# Notebook: a 69-residue minibinder against 5-carboxymethyl-2-hydroxymuconate isomerase

Target, 5-carboxymethyl-2-hydroxymuconate isomerase from an unclassified Armatimonadota: MPHIILETTSDVVENQDIVDILEVLVAKLSSFESISPASIKAYHSLRHTWQIGEGGPHGFIHCEVAILSGRPEKLVQTITDGMYQALIQAFERSHQSGEAGITLELRQMEKATYRK

Binder, starting design: NPSANAAAGGRSAAERRRERVRRLARMAAGFTSPEELRRALRFIRSRGNSPRHRELYQIFLRALRRVLQ

The two are predicted to dock like this:
């Protein structure tokens, strides 16, 4: 149901704390009243091989948060902003150094094609 | 590797723990309302009673106290 998919390149210094980071990201998503904590699944994908475009950072951190559609747009934006804030706090060293680009996308899943 | 835990360019176990606590406290500070923190605390408690989870709970409890003052 809700999914937190955290992808990092292997050079990200915070990778050593990824278990804690995932748990707090789950806690953050759980903190929104429209989210059922029992249905959240979170995982980390470590990238050993990657390329960055010219002028970009050395690595990247990308998080996709997938939730079912149907919430008011303002709530969707609030969840997106809150999860992004939590993500940049979790990777503060990478953020401050600029060594990794940090991005988040909230994806709304289509109810008509979702089964549980 | 006990030798690798010395302060010879690496971090001691105590320093790594303090860095972990600071990181988690920083993340907890991003929970800005008492209600948000109370929901997070309920979730953290539901995860179990290991030393790791008790520490995480205490970090978030401190954050709640700060927001309430």

## The site

Every structure and every change in binding described here is a computed prediction; none has been checked by measurement.

The binder sits against two target helices, one running through D17 to S31 and the other through Q85 to E92, with the loop residues F32 and E33 at the edge. The surface is mixed. D17, D20, E23 and E92 give it strong negative charge, while V24, V26, A27 and A90 offer apolar patches.

The starting binder answers both features. On its helix 2, R20, R23 and R26 form salt bridges with D20, D17 and E92 of the target, and M27 packs against V24, Q89 and A90. In the loop that follows, F31 lies over V24, A27, K28 and S31. On helix 3, E36 pairs with K28, F43 covers V26, A27 and S30, and R47 pairs with E23. On helix 4, R52 reaches D20 and E23, and H53 hydrogen-bonds to E23.

Each variant below is compared with the working design, meaning the best one so far.

## Variant 1: M27E, F31W and L56F

Three substitutions go in together: M to E at position 27 in helix 2, F to W at position 31 in the loop, and L to F at position 56 in helix 4. The variant is expected to be a much weaker binder, and the working design stays as it is. Before the change, M27 and F31 cover the apolar ground around V24, while L56 only grazes E23 and V24. The new complex is not predicted reliably enough to read its contacts. Glutamate puts a negative charge where methionine met an apolar patch, which probably hurts, but the three effects cannot be separated.

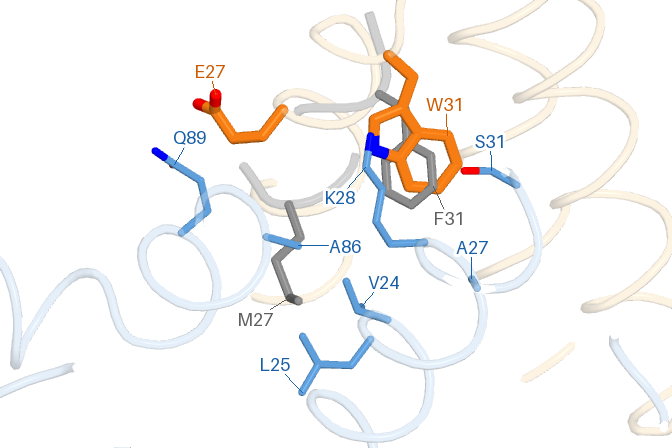
F31W and M27E near target residues V24, A27, K28, S31 and Q89, with the old side chains gray, the new ones orange and the target's residues blue. Dashes in these pictures mark polar contacts in a single prediction; the description keeps to bonds found in a majority of the models.

## Variant 2: F31Q

Position 31 is now tested alone, F to Q. Predicted affinity falls, and the substitution is dropped. In the working design, F31 packs against V24, A27, K28 and S31 of the target. Glutamine's contacts cannot be read, since the model gives no dependable placement. A likely reason for the loss is that a polar, non-aromatic side chain is a poor replacement for phenylalanine beside V24 and A27.

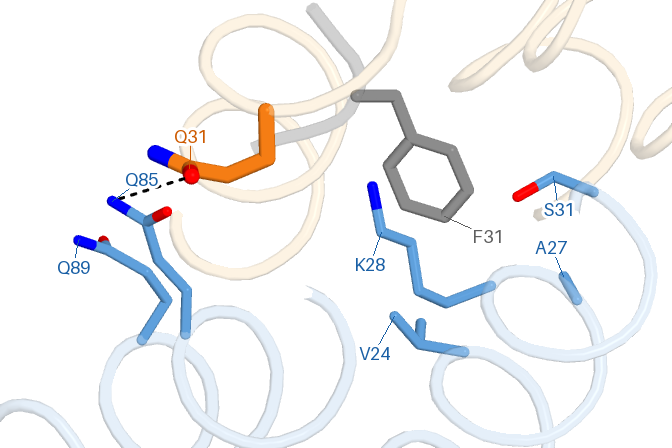
F31Q, with target residues V24, A27, K28 and S31 among those drawn.

## Variant 3: F31Y

The same loop position takes a gentler substitution, F to Y, which keeps the ring and adds a hydroxyl. This one also ranks worse in predicted binding, so F31 remains. The ring it replaces rests on V24, A27, K28 and S31; where the tyrosine goes is too uncertain to describe. Since the aromatic ring is retained, the added polar group is the probable cost.

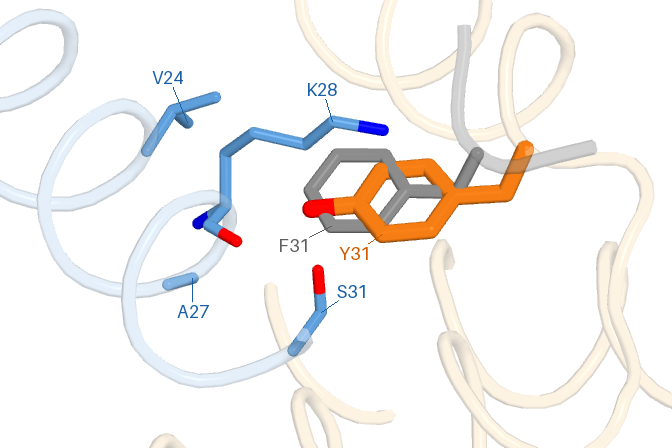
F31Y beside target residues V24, A27, K28 and S31.

## Variant 4: R26K and F43Y

Two substitutions are made together: R to K at position 26 in helix 2, and F to Y at position 43 in helix 3. Computed binding goes up, and both are carried forward. K26 keeps the salt bridge and packing that R26 had with E92, as expected when one positive charge replaces another. Y43 still covers V26, A27 and S30. Elsewhere, the binder's R23 gains a salt bridge with D20, which may contribute. This variant alone cannot say which substitution deserves the credit.

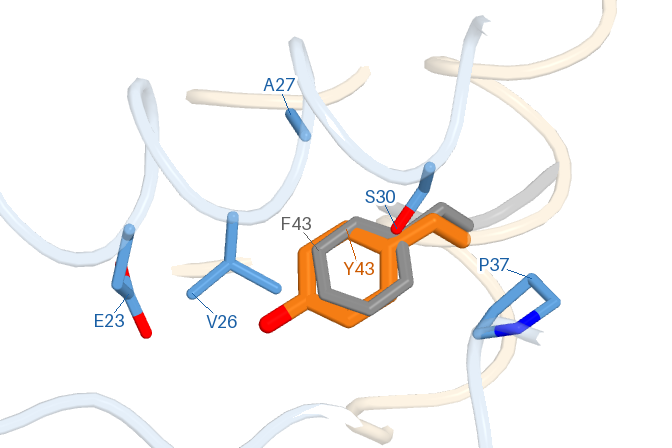
F43Y with target residues E23, V26, A27, S30 and P37.

## Variant 5: E36P

In helix 3, E becomes P at position 36. The variant is expected to bind far more weakly, and E36 stays. E36 forms a salt bridge with K28 and packs on S31; P36 keeps only the S31 packing. Proline has no charge to offer K28, and it is also generally disruptive within a helix. The model loses contacts further away too, including R23's salt bridge with D20 and F31's packing on V24.

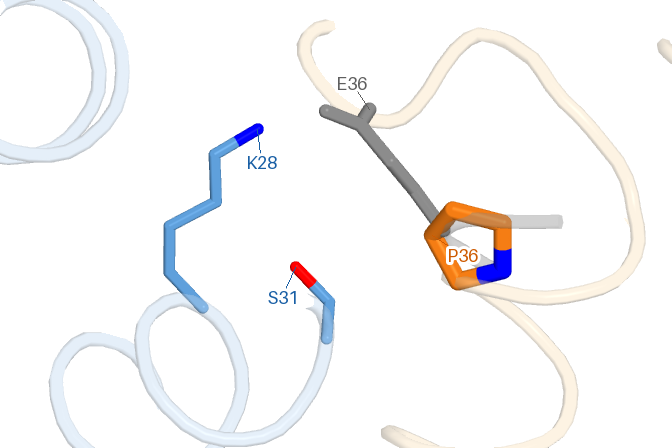
E36P facing target residues K28 and S31.

## Variant 6: R20H and R52F

Two arginines are replaced: R to H at position 20 in helix 2, and R to F at position 52 in helix 4. Predicted affinity drops sharply, and neither substitution is kept. Both arginines formed salt bridges with D20. H20 still packs on D20 and hydrogen-bonds to it, while F52 packs on D20 and E23. R23 loses its own salt bridge with D20 as well. The probable cause is lost positive charge beside an acidic surface, although the pair does not show which position matters more.

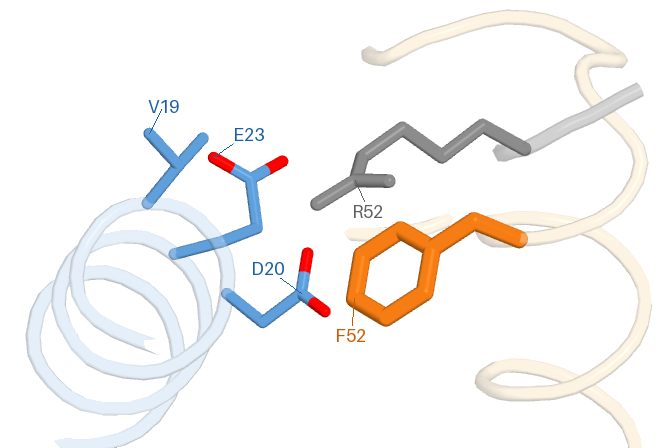
R52F near target residues V19, D20 and E23.

## Variant 7: M27H

Position 27 in helix 2 changes from M to H, on its own. Computed binding is essentially unchanged, so the working design keeps methionine. H27 still packs on V24 and A90, as M27 did, and adds Q89. K26 gains a backbone hydrogen bond to Q89, but F31 and F60 both lose their packing on V24. Gains and losses appear to offset each other.

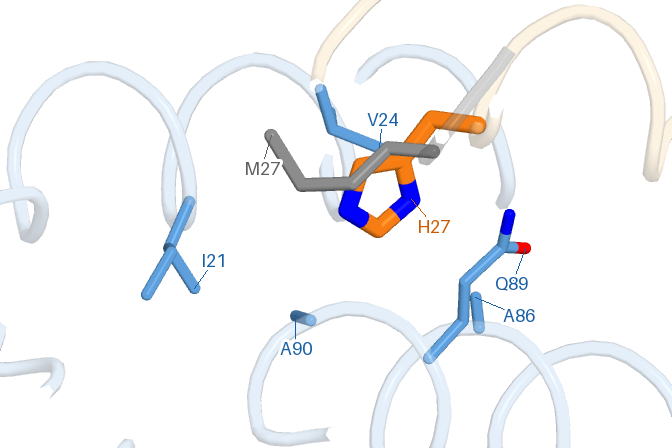
M27H among target residues I21, V24, A86, Q89 and A90.

## Variant 8: R11F, K26A and A40G

This variant combines R to F at position 11 in the early loop, K to A at position 26 in helix 2, and A to G at position 40 in helix 3. It is expected to be a weaker binder, and all three are set aside. The clearest local change is at position 26, where A26 still packs on E92 but has no charge for the salt bridge K26 made. Positions 11 and 40 had only marginal contact with the target. Losing the charge opposite E92 is a plausible cause, not an isolated one.

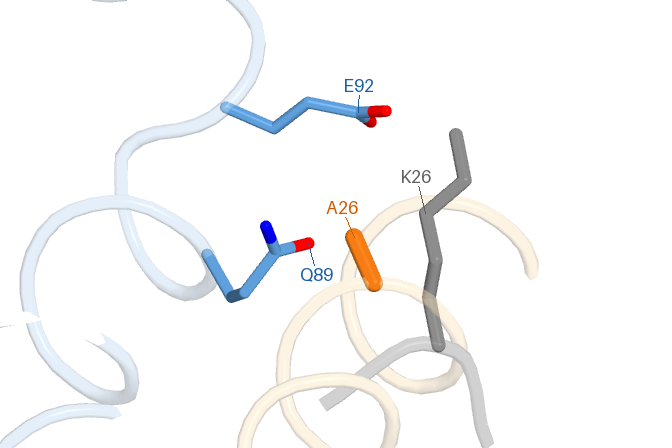
K26A with target residues Q89 and E92.

## Variant 9: Y43I

Y becomes I at position 43 in helix 3. The variant ranks far worse in predicted binding, and tyrosine is retained. Y43 covers V26, A27 and S30; I43 keeps S30, picks up P37 and loses the other two. R23 also gives up its salt bridge with D20. Isoleucine is apolar but has no aromatic ring, and that smaller, differently shaped side chain probably covers this patch less well.

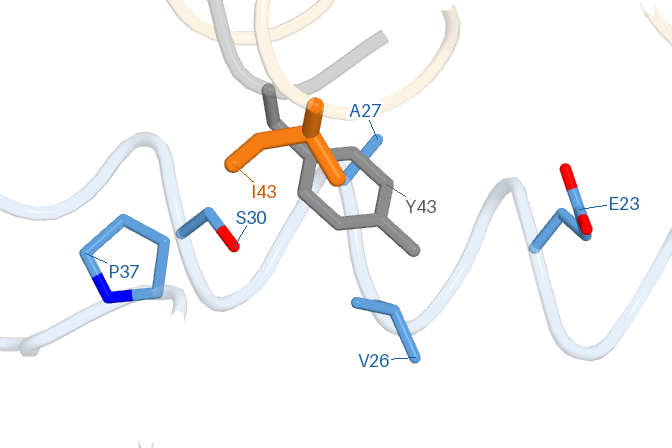
Y43I against target residues E23, V26, A27, S30 and P37.

## Variant 10: G30A, F31M and A40H

Three substitutions arrive together: G to A at position 30, at the end of helix 2; F to M at position 31, next to it in the loop; and A to H at position 40 in helix 3. A large fall in affinity is predicted, and none is adopted. F31 packs on V24, A27 and K28, whereas G30 and A40 have only slight contact with K28 and A27. No trustworthy arrangement is predicted for the new complex. Methionine is apolar but not aromatic, so loss of the ring may matter; the other two substitutions remain possible contributors.

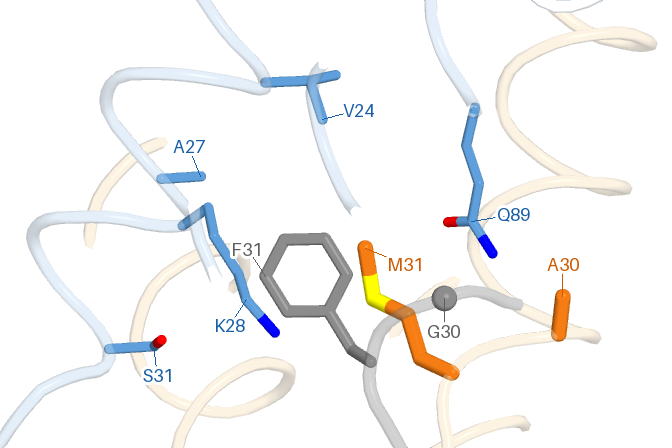
F31M and G30A near target residues V24, A27, K28, S31 and Q89, with the variant laid onto the earlier design's pose.

## Variant 11: A40H

Position 40 in helix 3 is tested alone, A to H. The substitution is expected to reduce affinity, and alanine stays. A40 only brushes A27, while the larger H40 packs on S30. The variant gains salt bridges from R11 to D17 and from R20 to E23, yet loses the one from R23 to D20, along with L24's packing on D20 and M27's on A90. The extra bulk may force this reshuffling, at a net cost.

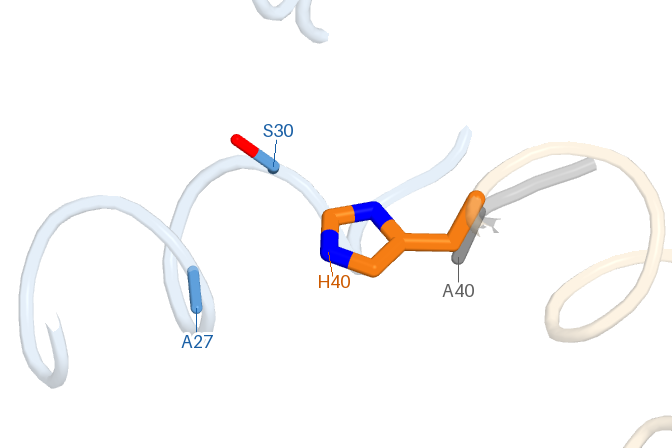
A40H with target residues A27 and S30, the old binder laid onto the new pose.

## Variant 12: L24V

In helix 2, L becomes V at position 24. Predicted affinity barely moves, and leucine is kept. Both side chains pack on D20, and both are apolar, so a small effect is reasonable. Around them, R23 loses its salt bridge with D20, while M27 gains packing on I21 and R52 gains packing on V19.

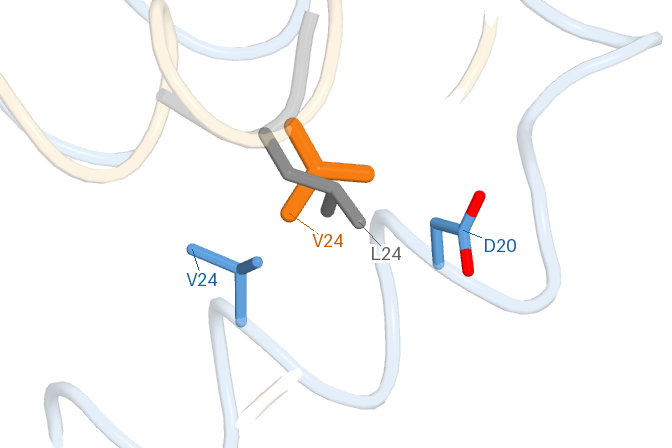
L24V beside target residues D20 and V24.

## Variant 13: R20K, M27P and L56E

The next set is R to K at position 20 and M to P at position 27, both in helix 2, plus L to E at position 56 in helix 4. The variant is expected to be a far weaker binder, and the working design is unchanged. R20 packs on and pairs with D20, M27 packs on V24 and A90, and L56 lies at the margin of E23. The new contacts are too uncertain to interpret. Proline within helix 2 is a likely source of trouble, and E56 adds negative charge near E23, but no single culprit can be named.

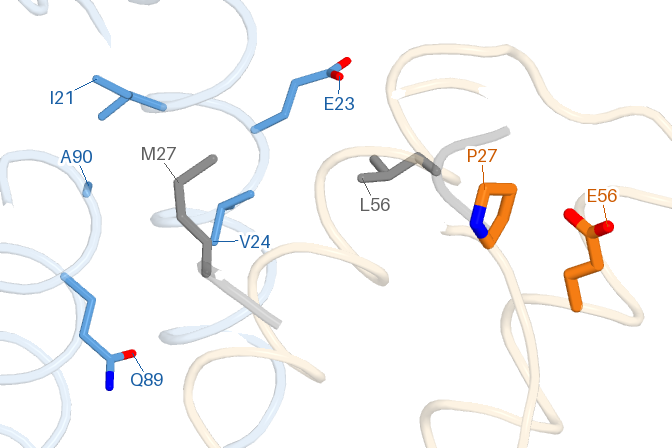
M27P and L56E near target residues I21, E23, V24, Q89 and A90, with the variant laid onto the earlier design's pose.

## Variant 14: E36D

Position 36 in helix 3 goes from E to D, keeping the charge on a shorter side chain. Computed binding goes down, and glutamate remains. D36 still packs on S31 but no longer forms the salt bridge with K28, probably because it is shorter. R23 also loses its salt bridge with D20, and R39 its packing on E33.

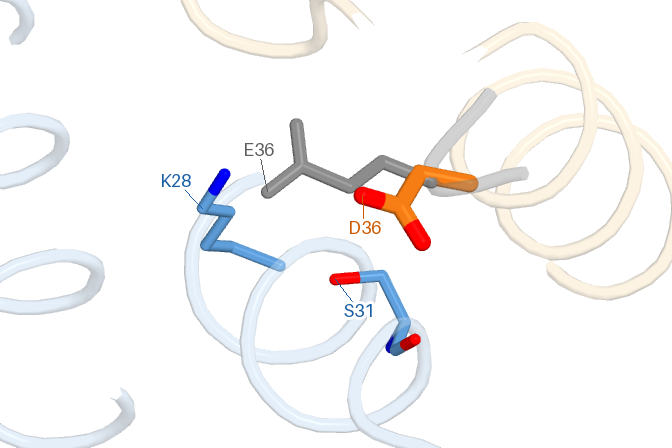
E36D with target residues K28 and S31.

## Variant 15: Y43F

At position 43, Y returns to F, with no other change. Predicted affinity falls, so tyrosine holds its place. Both side chains pack on V26, A27 and S30, and the listed contacts do not explain the difference. Only the hydroxyl separates the two residues, so it presumably helps here.

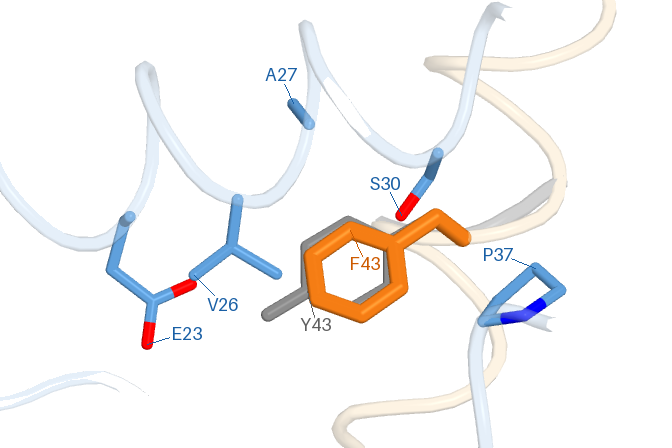
Y43F facing target residues E23, V26, A27, S30 and P37.

## Variant 16: H53I

In helix 4, H becomes I at position 53. The substitution is expected to enhance affinity, and I53 joins the working design. H53 packs on E23 and hydrogen-bonds to it; I53 has only slight contact there. Meanwhile Y43 gains a hydrogen bond to E23 and R47 packs on it, though R23 loses its salt bridge with D20. Other binder residues seem to take over at E23, which may explain why the histidine is dispensable.

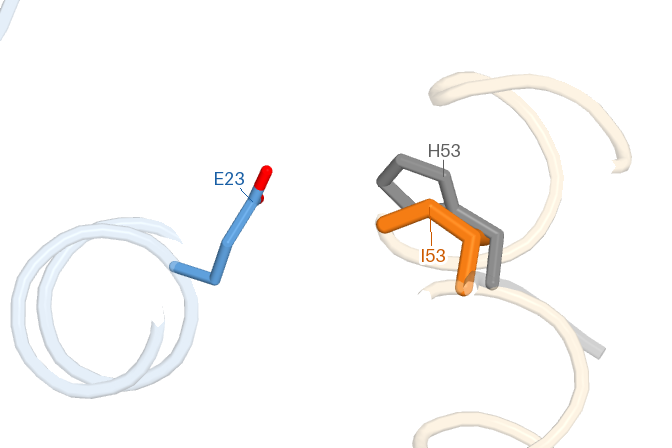
H53I near target residue E23.

## Variant 17: R20Q

R changes to Q at position 20 in helix 2, alone. Predicted affinity falls steeply, and arginine stays. R20 packs on D20 and forms a salt bridge with it, while Q20 merely skims D17. R23 loses its packing on D17 and comes near the target's R93, a like charge. Glutamine is polar but neutral, so the missing positive charge is the likely reason.

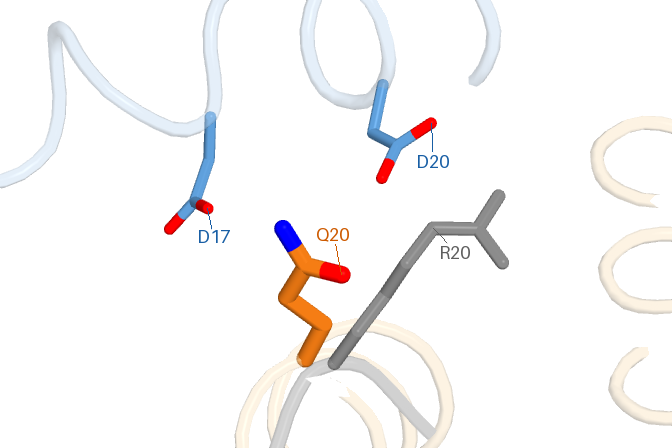
R20Q with target residues D17 and D20.

## Variant 18: G9R

In the early loop, G becomes R at position 9. Computed binding stays about level, and glycine is kept. Neither residue holds a stable contact with the target, which fits the lack of effect: a positive charge probably does little if it does not settle against an acidic partner.

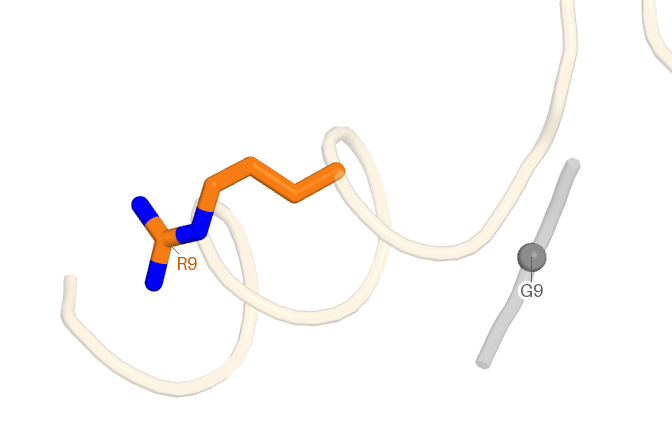
G9R, with the old binder laid onto the new pose and no target residue close enough to be drawn.

## Variant 19: K26R, A29E and G30A

Three neighbouring substitutions in helix 2 are made together: K to R at position 26, A to E at position 29, and G to A at position 30. The variant is expected to be a stronger binder, and all three are carried forward. R26 keeps the salt bridge with E92 and adds a backbone hydrogen bond to Q89. E29 hydrogen-bonds to Q89, where A29 had no steady contact. A30 packs on A86 and makes a backbone hydrogen bond to K28. R23 regains its salt bridge with D20. These added contacts plausibly help, but the credit cannot be divided among the three.

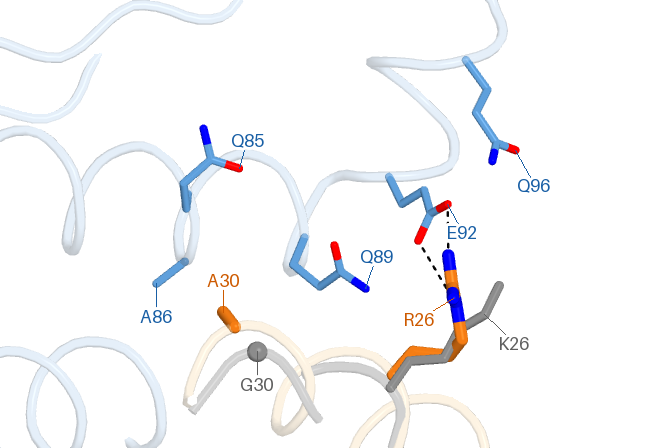
K26R and G30A with target residues Q85, A86, Q89, E92 and Q96.

## The best design

The working design now stands as the best of the series, and it is predicted to bind far more strongly than the starting design. It differs from the start by F43Y, H53I, A29E and G30A; position 26 has gone to lysine and back to arginine.

Best design: NPSANAAAGGRSAAERRRERVRRLARMAEAFTSPEELRRALRYIRSRGNSPRIRELYQIFLRALRRVLQ

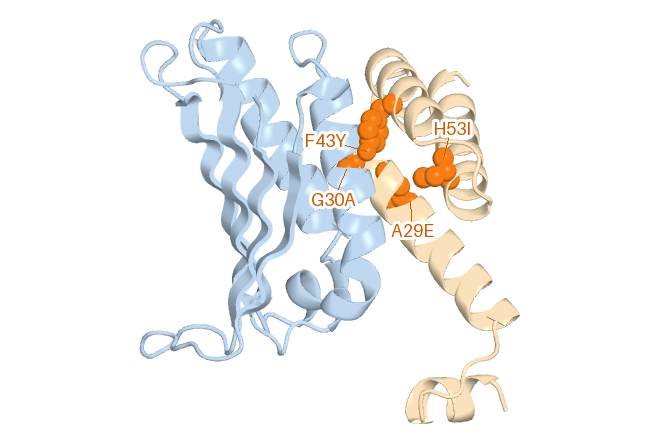
The whole complex, target pale blue and binder pale orange, with the side chains that differ from the start as orange spheres.

## What this target wants from a binder

The predictions favor positive charge on helix 2, facing the target's acidic residues. Position 20 is the clearest case: arginine pairs with D20, and neutral glutamine alone brings a large predicted loss. At position 26, arginine and lysine both pair with E92. Alanine there accompanies a loss, though only in a combination. R23, R47 and R52 also pair with acidic residues in the best design, but R23 and R47 are never varied, and R52 is changed only alongside R20.

At position 31, phenylalanine is favored over everything tried. Glutamine and tyrosine each lower predicted affinity alone, while tryptophan and methionine appear only in losing combinations. Position 43 wants an aromatic ring with a hydroxyl: tyrosine is predicted to beat phenylalanine, and isoleucine does much worse. Position 36 calls for glutamate, long enough and charged to pair with K28; aspartate is worse and proline far worse.

Other positions are more forgiving. Histidine at 27 and valine at 24 change little, and isoleucine at 53 is preferred to histidine. Position 40 is better left small than given histidine. Glutamate at 29 and alanine at 30 look promising near Q89 and A86, but they were tested together with a change at 26.

The main things to avoid are removing positive charge opposite D20, adding polarity at position 31, and placing proline at position 36. Proline at position 27 is also suspect, though it was never tested alone.